# Side-chain swaps in a minibinder against anti-sigma F factor

The target is anti-sigma F factor from *Clostridium kluyveri*.

Target sequence: MYDNSMKIEFISKSQNESFARVSVAAFVSQLDPTLDELTDVKTAVSEAVTNSIIHGYENKEGIVKIEASIKGRELILIVEDNGIGIENIDMAMQPLYTSKPELERSGMGFTVMETFMDSLQVESEKNKGTRLIMKKVFNSLS

Starting binder sequence: SLKEIETQALKARARRILKKFFRARFEWMATDDKDLREKLKKEMEVAVEQLKPILAQVLENLANGEMLKENRDMKEQILNIIRSYEKVLKQ

The two are predicted to dock like this:
Amino acid sequence: MYDNSMKIEFISKSQNESFARVSVAAFVSQLDPTLDELTDVKTAVSEAVTNSIIHGYENKEGIVKIEASIKGRELILIVEDNGIGIENIDMAMQPLYTSKPELERSGMGFTVMETFMDSLQVESEKNKGTRLIMKKVFNSLS
Amino acid sequence: SLKEIETQALKARARRILKKFFRARFEWMATDDKDLREKLKKEMEVAVEQLKPILAQVLENLANGEMLKENRDMKEQILNIIRSYEKVLKQ
């Protein structure tokens, strides 16, 4: 059972990326995060939502769902879309072996989320969307 | 174990440098001020140079069969950064 949680959903328009960032930041503020901790979460939200809008839905409109849950000092952040999904997750997370920008951006997004959060788990299947599960423990109160 | 502690310390150092790189890159992408873009490219370059000895240690750890998952993950992250910086140089 979580100590607290919230859910938001919005259509996959680029202006809603800032709405998502602000909403999650406001929710996380109850943990009294440092500026760096808050910025880390905002960065991860931005990358996750951009992934759903650009790669999940591309030229189509869909719904992006975000769930943020707190247990103790841990944030669990889930970002979900019903877009085109990822057929081979292992390959999508490997270093790029070509100079194609579109492939580089996809791999960099997951690297960003893994860097700024403590963990990233990707659940996806072609044509069934993508679910990103990220966790971060907040350690600084002073 | 000692190897686990050393690997976590290496991971923590790499993560701090990766954050510096990404923050500089995000700002570089968001501005069209030519002087600021050059300053940010230099900040990215510094981060890449700091990652090179970490990559060398990661590769040595992998060759010795040490903490394979952790070191493979770090290798992938560092290589992604180096390739990202190479693309920045072409712009």

All structures and all gains or losses in binding are computational predictions, unconfirmed by measurement.

## 1. p.Ser84Leu + p.Lys87Glu

These two swaps in binder helix 3 are predicted to weaken binding greatly relative to the start. Originally, Ser84 rests against target Met108, and Lys87 against target Glu104. The variant cannot be placed reliably on the target, so its contacts are unknown. Leucine may crowd Met108, or glutamate may repel Glu104, but the two effects cannot be separated.

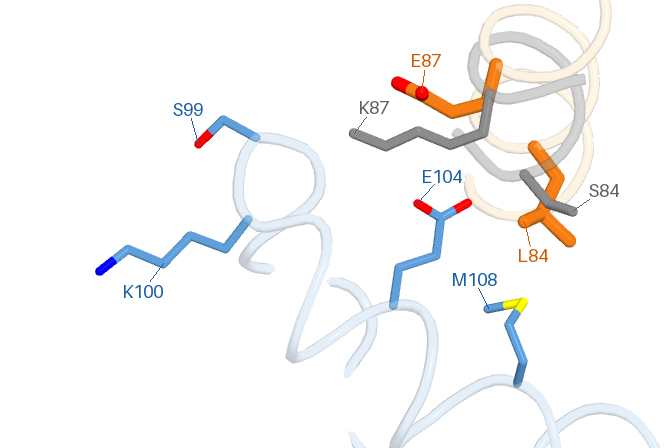
The p.Ser84Leu + p.Lys87Glu swaps, with old side chains gray, new ones orange and target residues, including Glu104 and Met108, blue. Only one of the repeated predictions is pictured each time, with dashes for its possible hydrogen bonds; the text goes by what most predictions agree on, which may be fewer bonds.

## 2. p.Arg15Lys

Lysine at position 15 of binder helix 1 leaves predicted binding about the same, and the start remains the running best. Arginine forms a salt bridge with target Asp118 and hydrogen bonds to the backbone of target Thr115 and Met117. Lysine loses the Thr115 bond but still touches that residue and keeps the other two links, which may be enough.

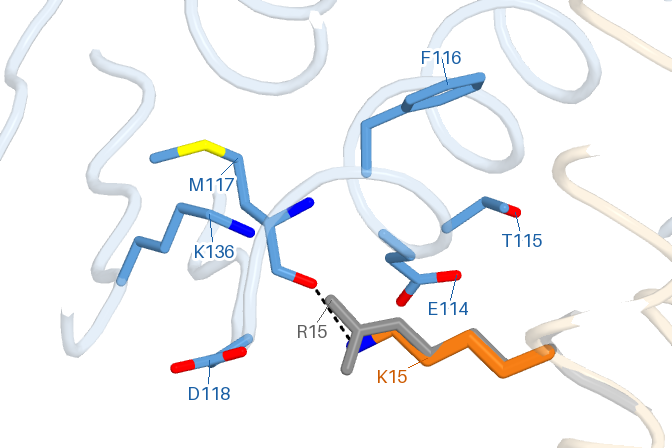
The p.Arg15Lys swap beside target Thr115, Met117 and Asp118.

## 3. p.Glu76Arg

Reversing this charge in binder helix 3 is predicted to strengthen binding greatly, and the variant becomes the running best. Glutamate merely lies against target Pro95. Arginine extends along target Met93 and Gln94 and forms a salt bridge with target Glu114. A long, positive side chain probably suits this site because it supplies both packing and a partner for the nearby acid.

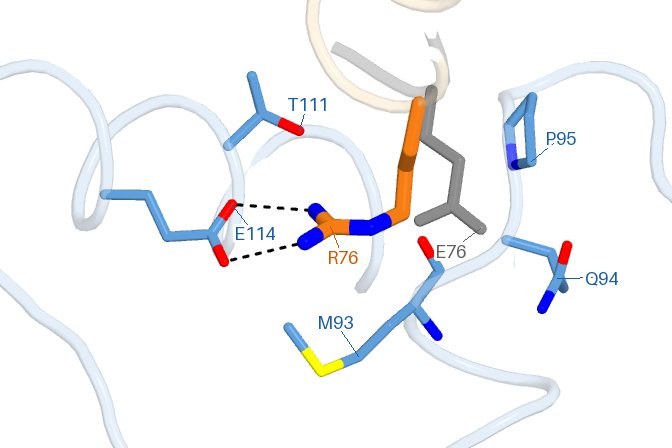
The p.Glu76Arg swap with target Met93, Gln94, Pro95 and Glu114.

## 4. p.Leu18Ala + p.Lys87Ala

With these alanines in helices 1 and 3, the binder is more likely to bind, by the model, and both are carried forward. Position 18 only grazes target Thr115 before and after. Position 87 gives up the salt bridge it makes with target Glu104 in the running best, leaving faint contact with target Thr98 and Pro101.

Neither local change explains the gain. Elsewhere, binder Arg25 meets target Met108, binder Gln77 meets target Glu114, and binder Asn80 bonds to the backbone of target Met93. Smaller side chains may let the helices settle differently, though neither swap can take the credit alone.

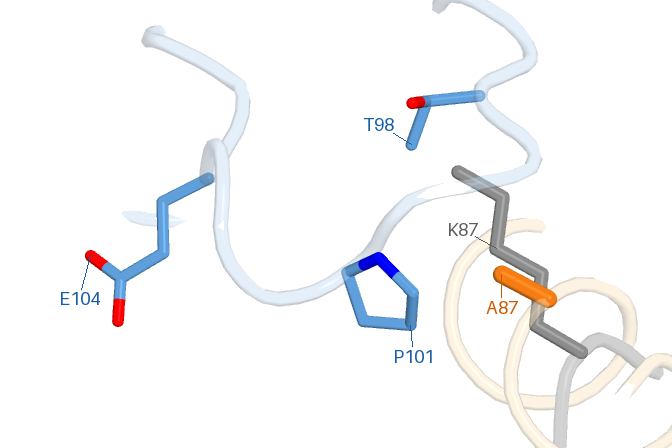
The p.Lys87Ala swap near target Thr98, Pro101 and Glu104.

## 5. p.Arg15Lys + p.Arg23Tyr

Predicted binding hardly changes with this pair in binder helix 1, and neither swap is kept. Lys15 bonds to the backbone of target Glu114 and Met117 but lacks arginine's salt bridge to target Asp118. Tyr23 loses the bridge to target Asp40, stays against target Phe116 and reaches target Thr39. Added packing, or a new bridge from binder Arg83 to target Glu104, may offset the losses.

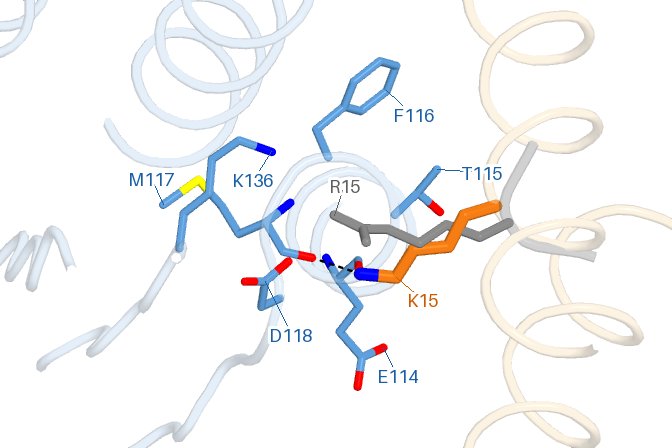
The p.Arg15Lys swap with target Glu114, Thr115, Met117 and Asp118.

## 6. p.Arg15Lys

Made alone on the current running best, this swap is predicted to weaken binding slightly and is set aside. Binder Lys15 holds the salt bridge to target Asp118 and the backbone bond to target Met117, but loses those to the backbone of target Thr115 and Phe116. Arginine's branched tip can reach more acceptors at once, which may give it a small edge in this setting.

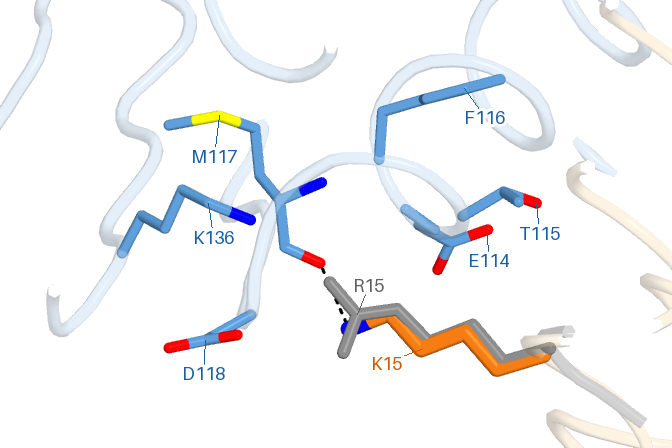
The p.Arg15Lys swap alongside target Thr115, Phe116, Met117 and Asp118.

## 7. p.Gln91Asp

An aspartate at the binder's C-terminus makes it about as likely to bind, by the model, so the running best stands. Gln91 touches target Pro101, whereas Asp91 finds no lasting partner. Chain ends are often mobile, so this contact is probably worth little.

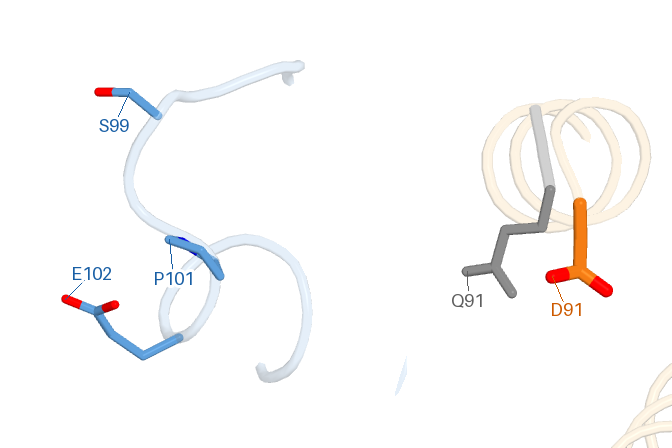
The p.Gln91Asp swap near target Ser99, Pro101 and Glu102.

## 8. p.Asp73Asn

Removing this charge from binder helix 3 has no clear effect on predicted binding, and Asp73 stays. Neither side chain engages the target consistently. An amide of similar size presumably changes little at such a position, despite small shifts in contacts elsewhere.

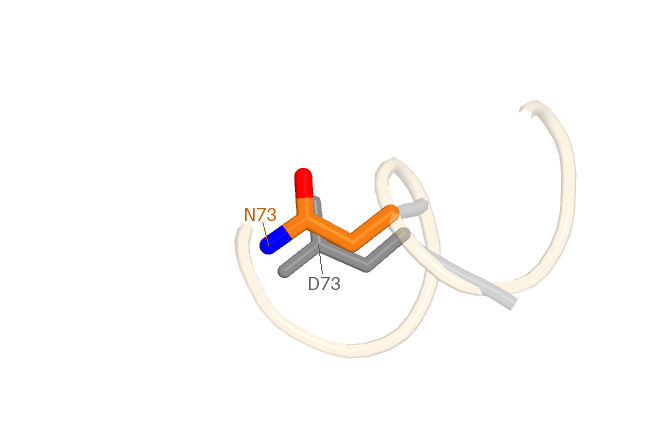
The p.Asp73Asn swap, with no target residue close enough to draw.

## 9. p.Arg23Trp + p.Asn80Gly

This variant, altered in binder helices 1 and 3, is far less likely to bind, by the model, and is dropped. Asn80 nestles among target Pro95, Gly107 and Thr111, hydrogen bonding to Thr111 and to the target backbone at Met93. Glycine only brushes target Pro95 and Met108, and it also tends to destabilize helices.

Trp23 trades the salt bridge with target Asp40 for contact with target Thr39, much as tyrosine does in variant 5. That makes glycine the likelier cause, although tryptophan's bulk may contribute.

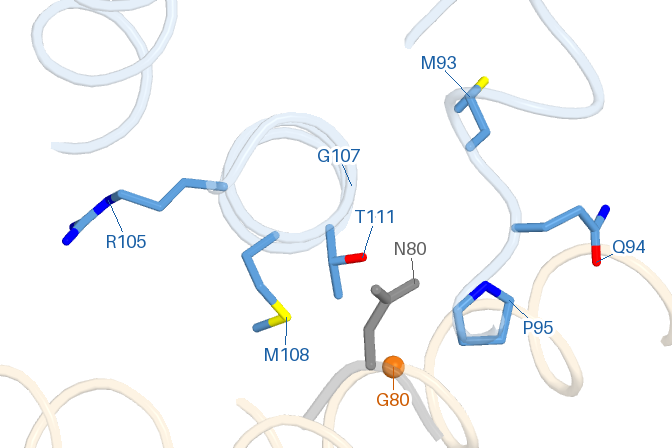
The p.Asn80Gly swap among target Met93, Pro95, Gly107 and Thr111.

## 10. p.Phe22Arg + p.Arg25Trp + p.Leu79Ile

Together, these swaps are predicted to weaken binding sharply, and none is retained. In binder helix 1, Phe22 sits among target Met108, Thr111, Val112, Thr115 and Phe116, while Arg25 leans on Met108. In helix 3, Leu79 touches target Pro95. The variant yields no trustworthy bound structure. Forcing a charge into the largely nonpolar site of Phe22 is a plausible cause, but that swap is not tested alone.

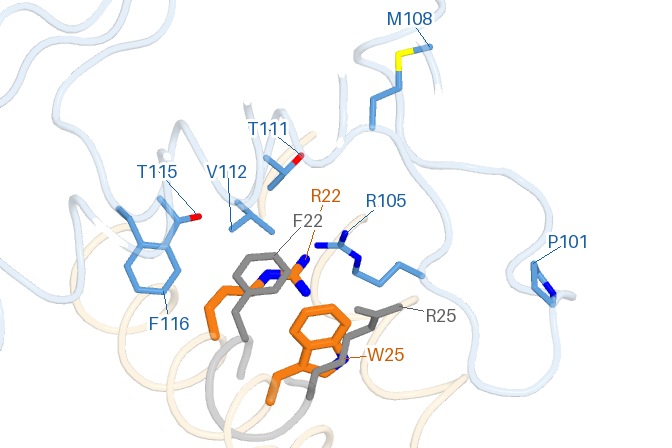
The p.Phe22Arg + p.Arg25Trp swaps with target Met108, Thr111, Val112, Thr115 and Phe116.

## 11. p.Arg23Phe + p.Arg76Val + p.Lys90Val

By the model, this combination is much less likely to bind, so the running best is unchanged. In binder helix 3, Val76 touches target Gln94 and Pro95 but cannot replace the salt bridge to target Glu114, and Val90 loses lysine's hydrogen bond and packing with target Tyr97. In helix 1, Phe23 contacts target Thr39 and Phe116 without the bridge to target Asp40. Variant 3 points to the loss of Arg76 as a likely contributor, though its share is unknown.

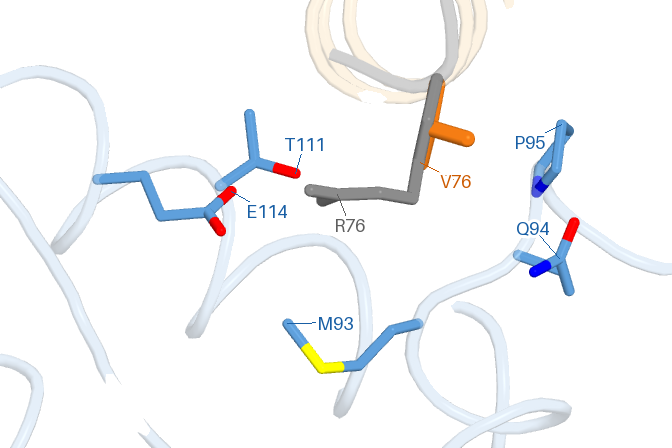
The p.Arg76Val swap beside target Gln94, Pro95 and Glu114.

## 12. p.Arg25Phe

Phenylalanine at this position in binder helix 1 leaves predicted binding essentially level and is not adopted. Both side chains lie against target Met108. The contact seems to rely on nonpolar surface, which either arginine's carbon stem or an aromatic ring can provide.

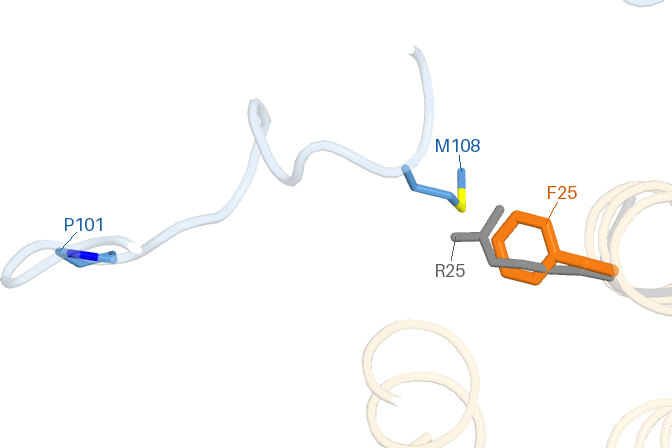
The p.Arg25Phe swap with target Pro101 and Met108.

## 13. p.Gln77Ala + p.Asn80Thr

Much weaker binding is predicted for this pair in binder helix 3, and it is discarded. Gln77 ordinarily touches target Thr111 and hydrogen bonds to target Glu114, while Asn80 bonds to target Met93 and Thr111. No dependable placement emerges for the variant. Alanine cannot make glutamine's bond, and short, branched threonine probably cannot span asparagine's partners. As in variant 9, Asn80 is implicated without being isolated.

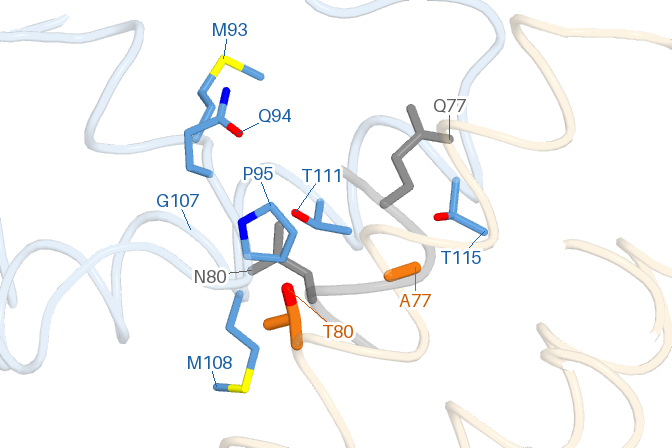
The p.Gln77Ala + p.Asn80Thr swaps near target Met93, Pro95, Gly107 and Thr111.

## 14. p.Arg15Lys + p.Arg23His + p.Arg83Val

Replacing these three binder arginines is predicted to strengthen binding, and all three swaps enter the running best. In helix 1, Lys15 keeps the salt bridge to target Asp118, while His23 stays against target Phe116 but loses the bridge to target Asp40. In helix 3, Val83 touches target Pro95, as arginine does.

No new contact accounts for the gain. Since p.Arg15Lys alone is neutral or slightly unfavorable, the benefit probably comes from position 23, position 83 or the combination.

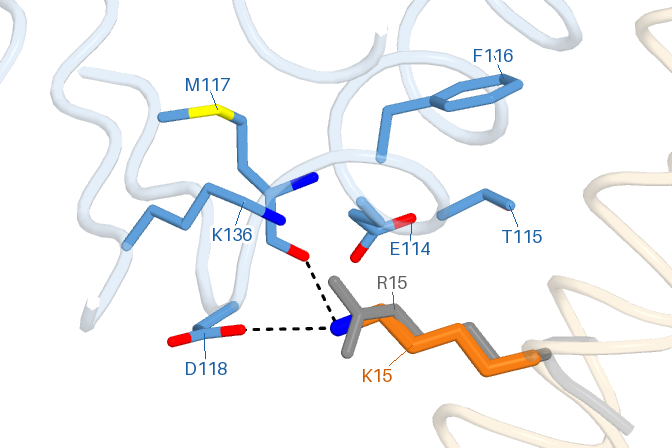
The p.Arg15Lys swap next to target Thr115, Met117 and Asp118.

## 15. p.Arg76Asn

Asparagine at this helix 3 position makes the binder far less likely to bind, by the model, so Arg76 stays. The short, neutral side chain reaches only target Pro95, giving up the packing against target Met93 and Gln94 and the salt bridge to target Glu114. Binder Gln77 also loses its hydrogen bond to Glu114. This mirrors variant 3 and suggests that the site rewards reach combined with positive charge.

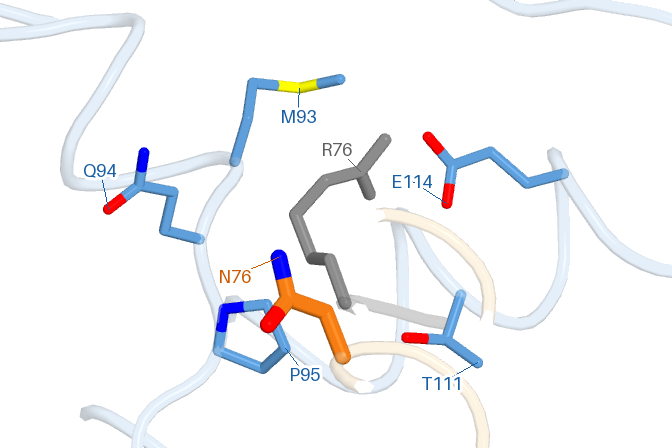
The p.Arg76Asn swap with target Met93, Gln94, Pro95 and Glu114.

## What this target wants from a binder

The best design overall is variant 14, which is far more likely to bind than the start, by the model. It carries p.Arg15Lys + p.Leu18Ala + p.Arg23His + p.Glu76Arg + p.Arg83Val + p.Lys87Ala.

Final binder sequence: SLKEIETQALKARAKRIAKKFFHARFEWMATDDKDLREKLKKEMEVAVEQLKPILAQVLENLANGEMLKENRDMKRQILNIIVSYEAVLKQ

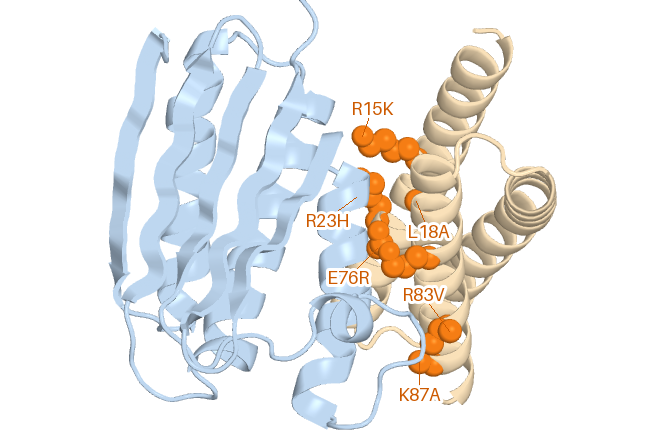
The final complex, with the target pale blue, the binder pale orange and side chains that differ from the start as orange spheres.

On binder helix 3, the predictions most clearly favor a long, positive side chain at position 76, facing target Glu114. They also favor keeping the hydrogen-bonding amides Gln77 and Asn80, though that evidence comes from combined swaps.

On binder helix 1, the favored designs cover target Val112 and Phe116 with aromatic Phe22 and Phe26, and pair positive residues at 15 and 19 with target Asp118 and Asp40, respectively. Binder Lys19 and Phe26 are never varied, so their roles rest on modelled contacts alone. Salt bridges from binder positions 23 and 87 appear dispensable, and positions 25, 73 and 91 tolerate the single swaps tried.

The predictions argue against acidic or short side chains at binder position 76. More tentatively, they disfavor a charge at 22, glycine or threonine at 80, and leucine at 84 together with glutamate at 87.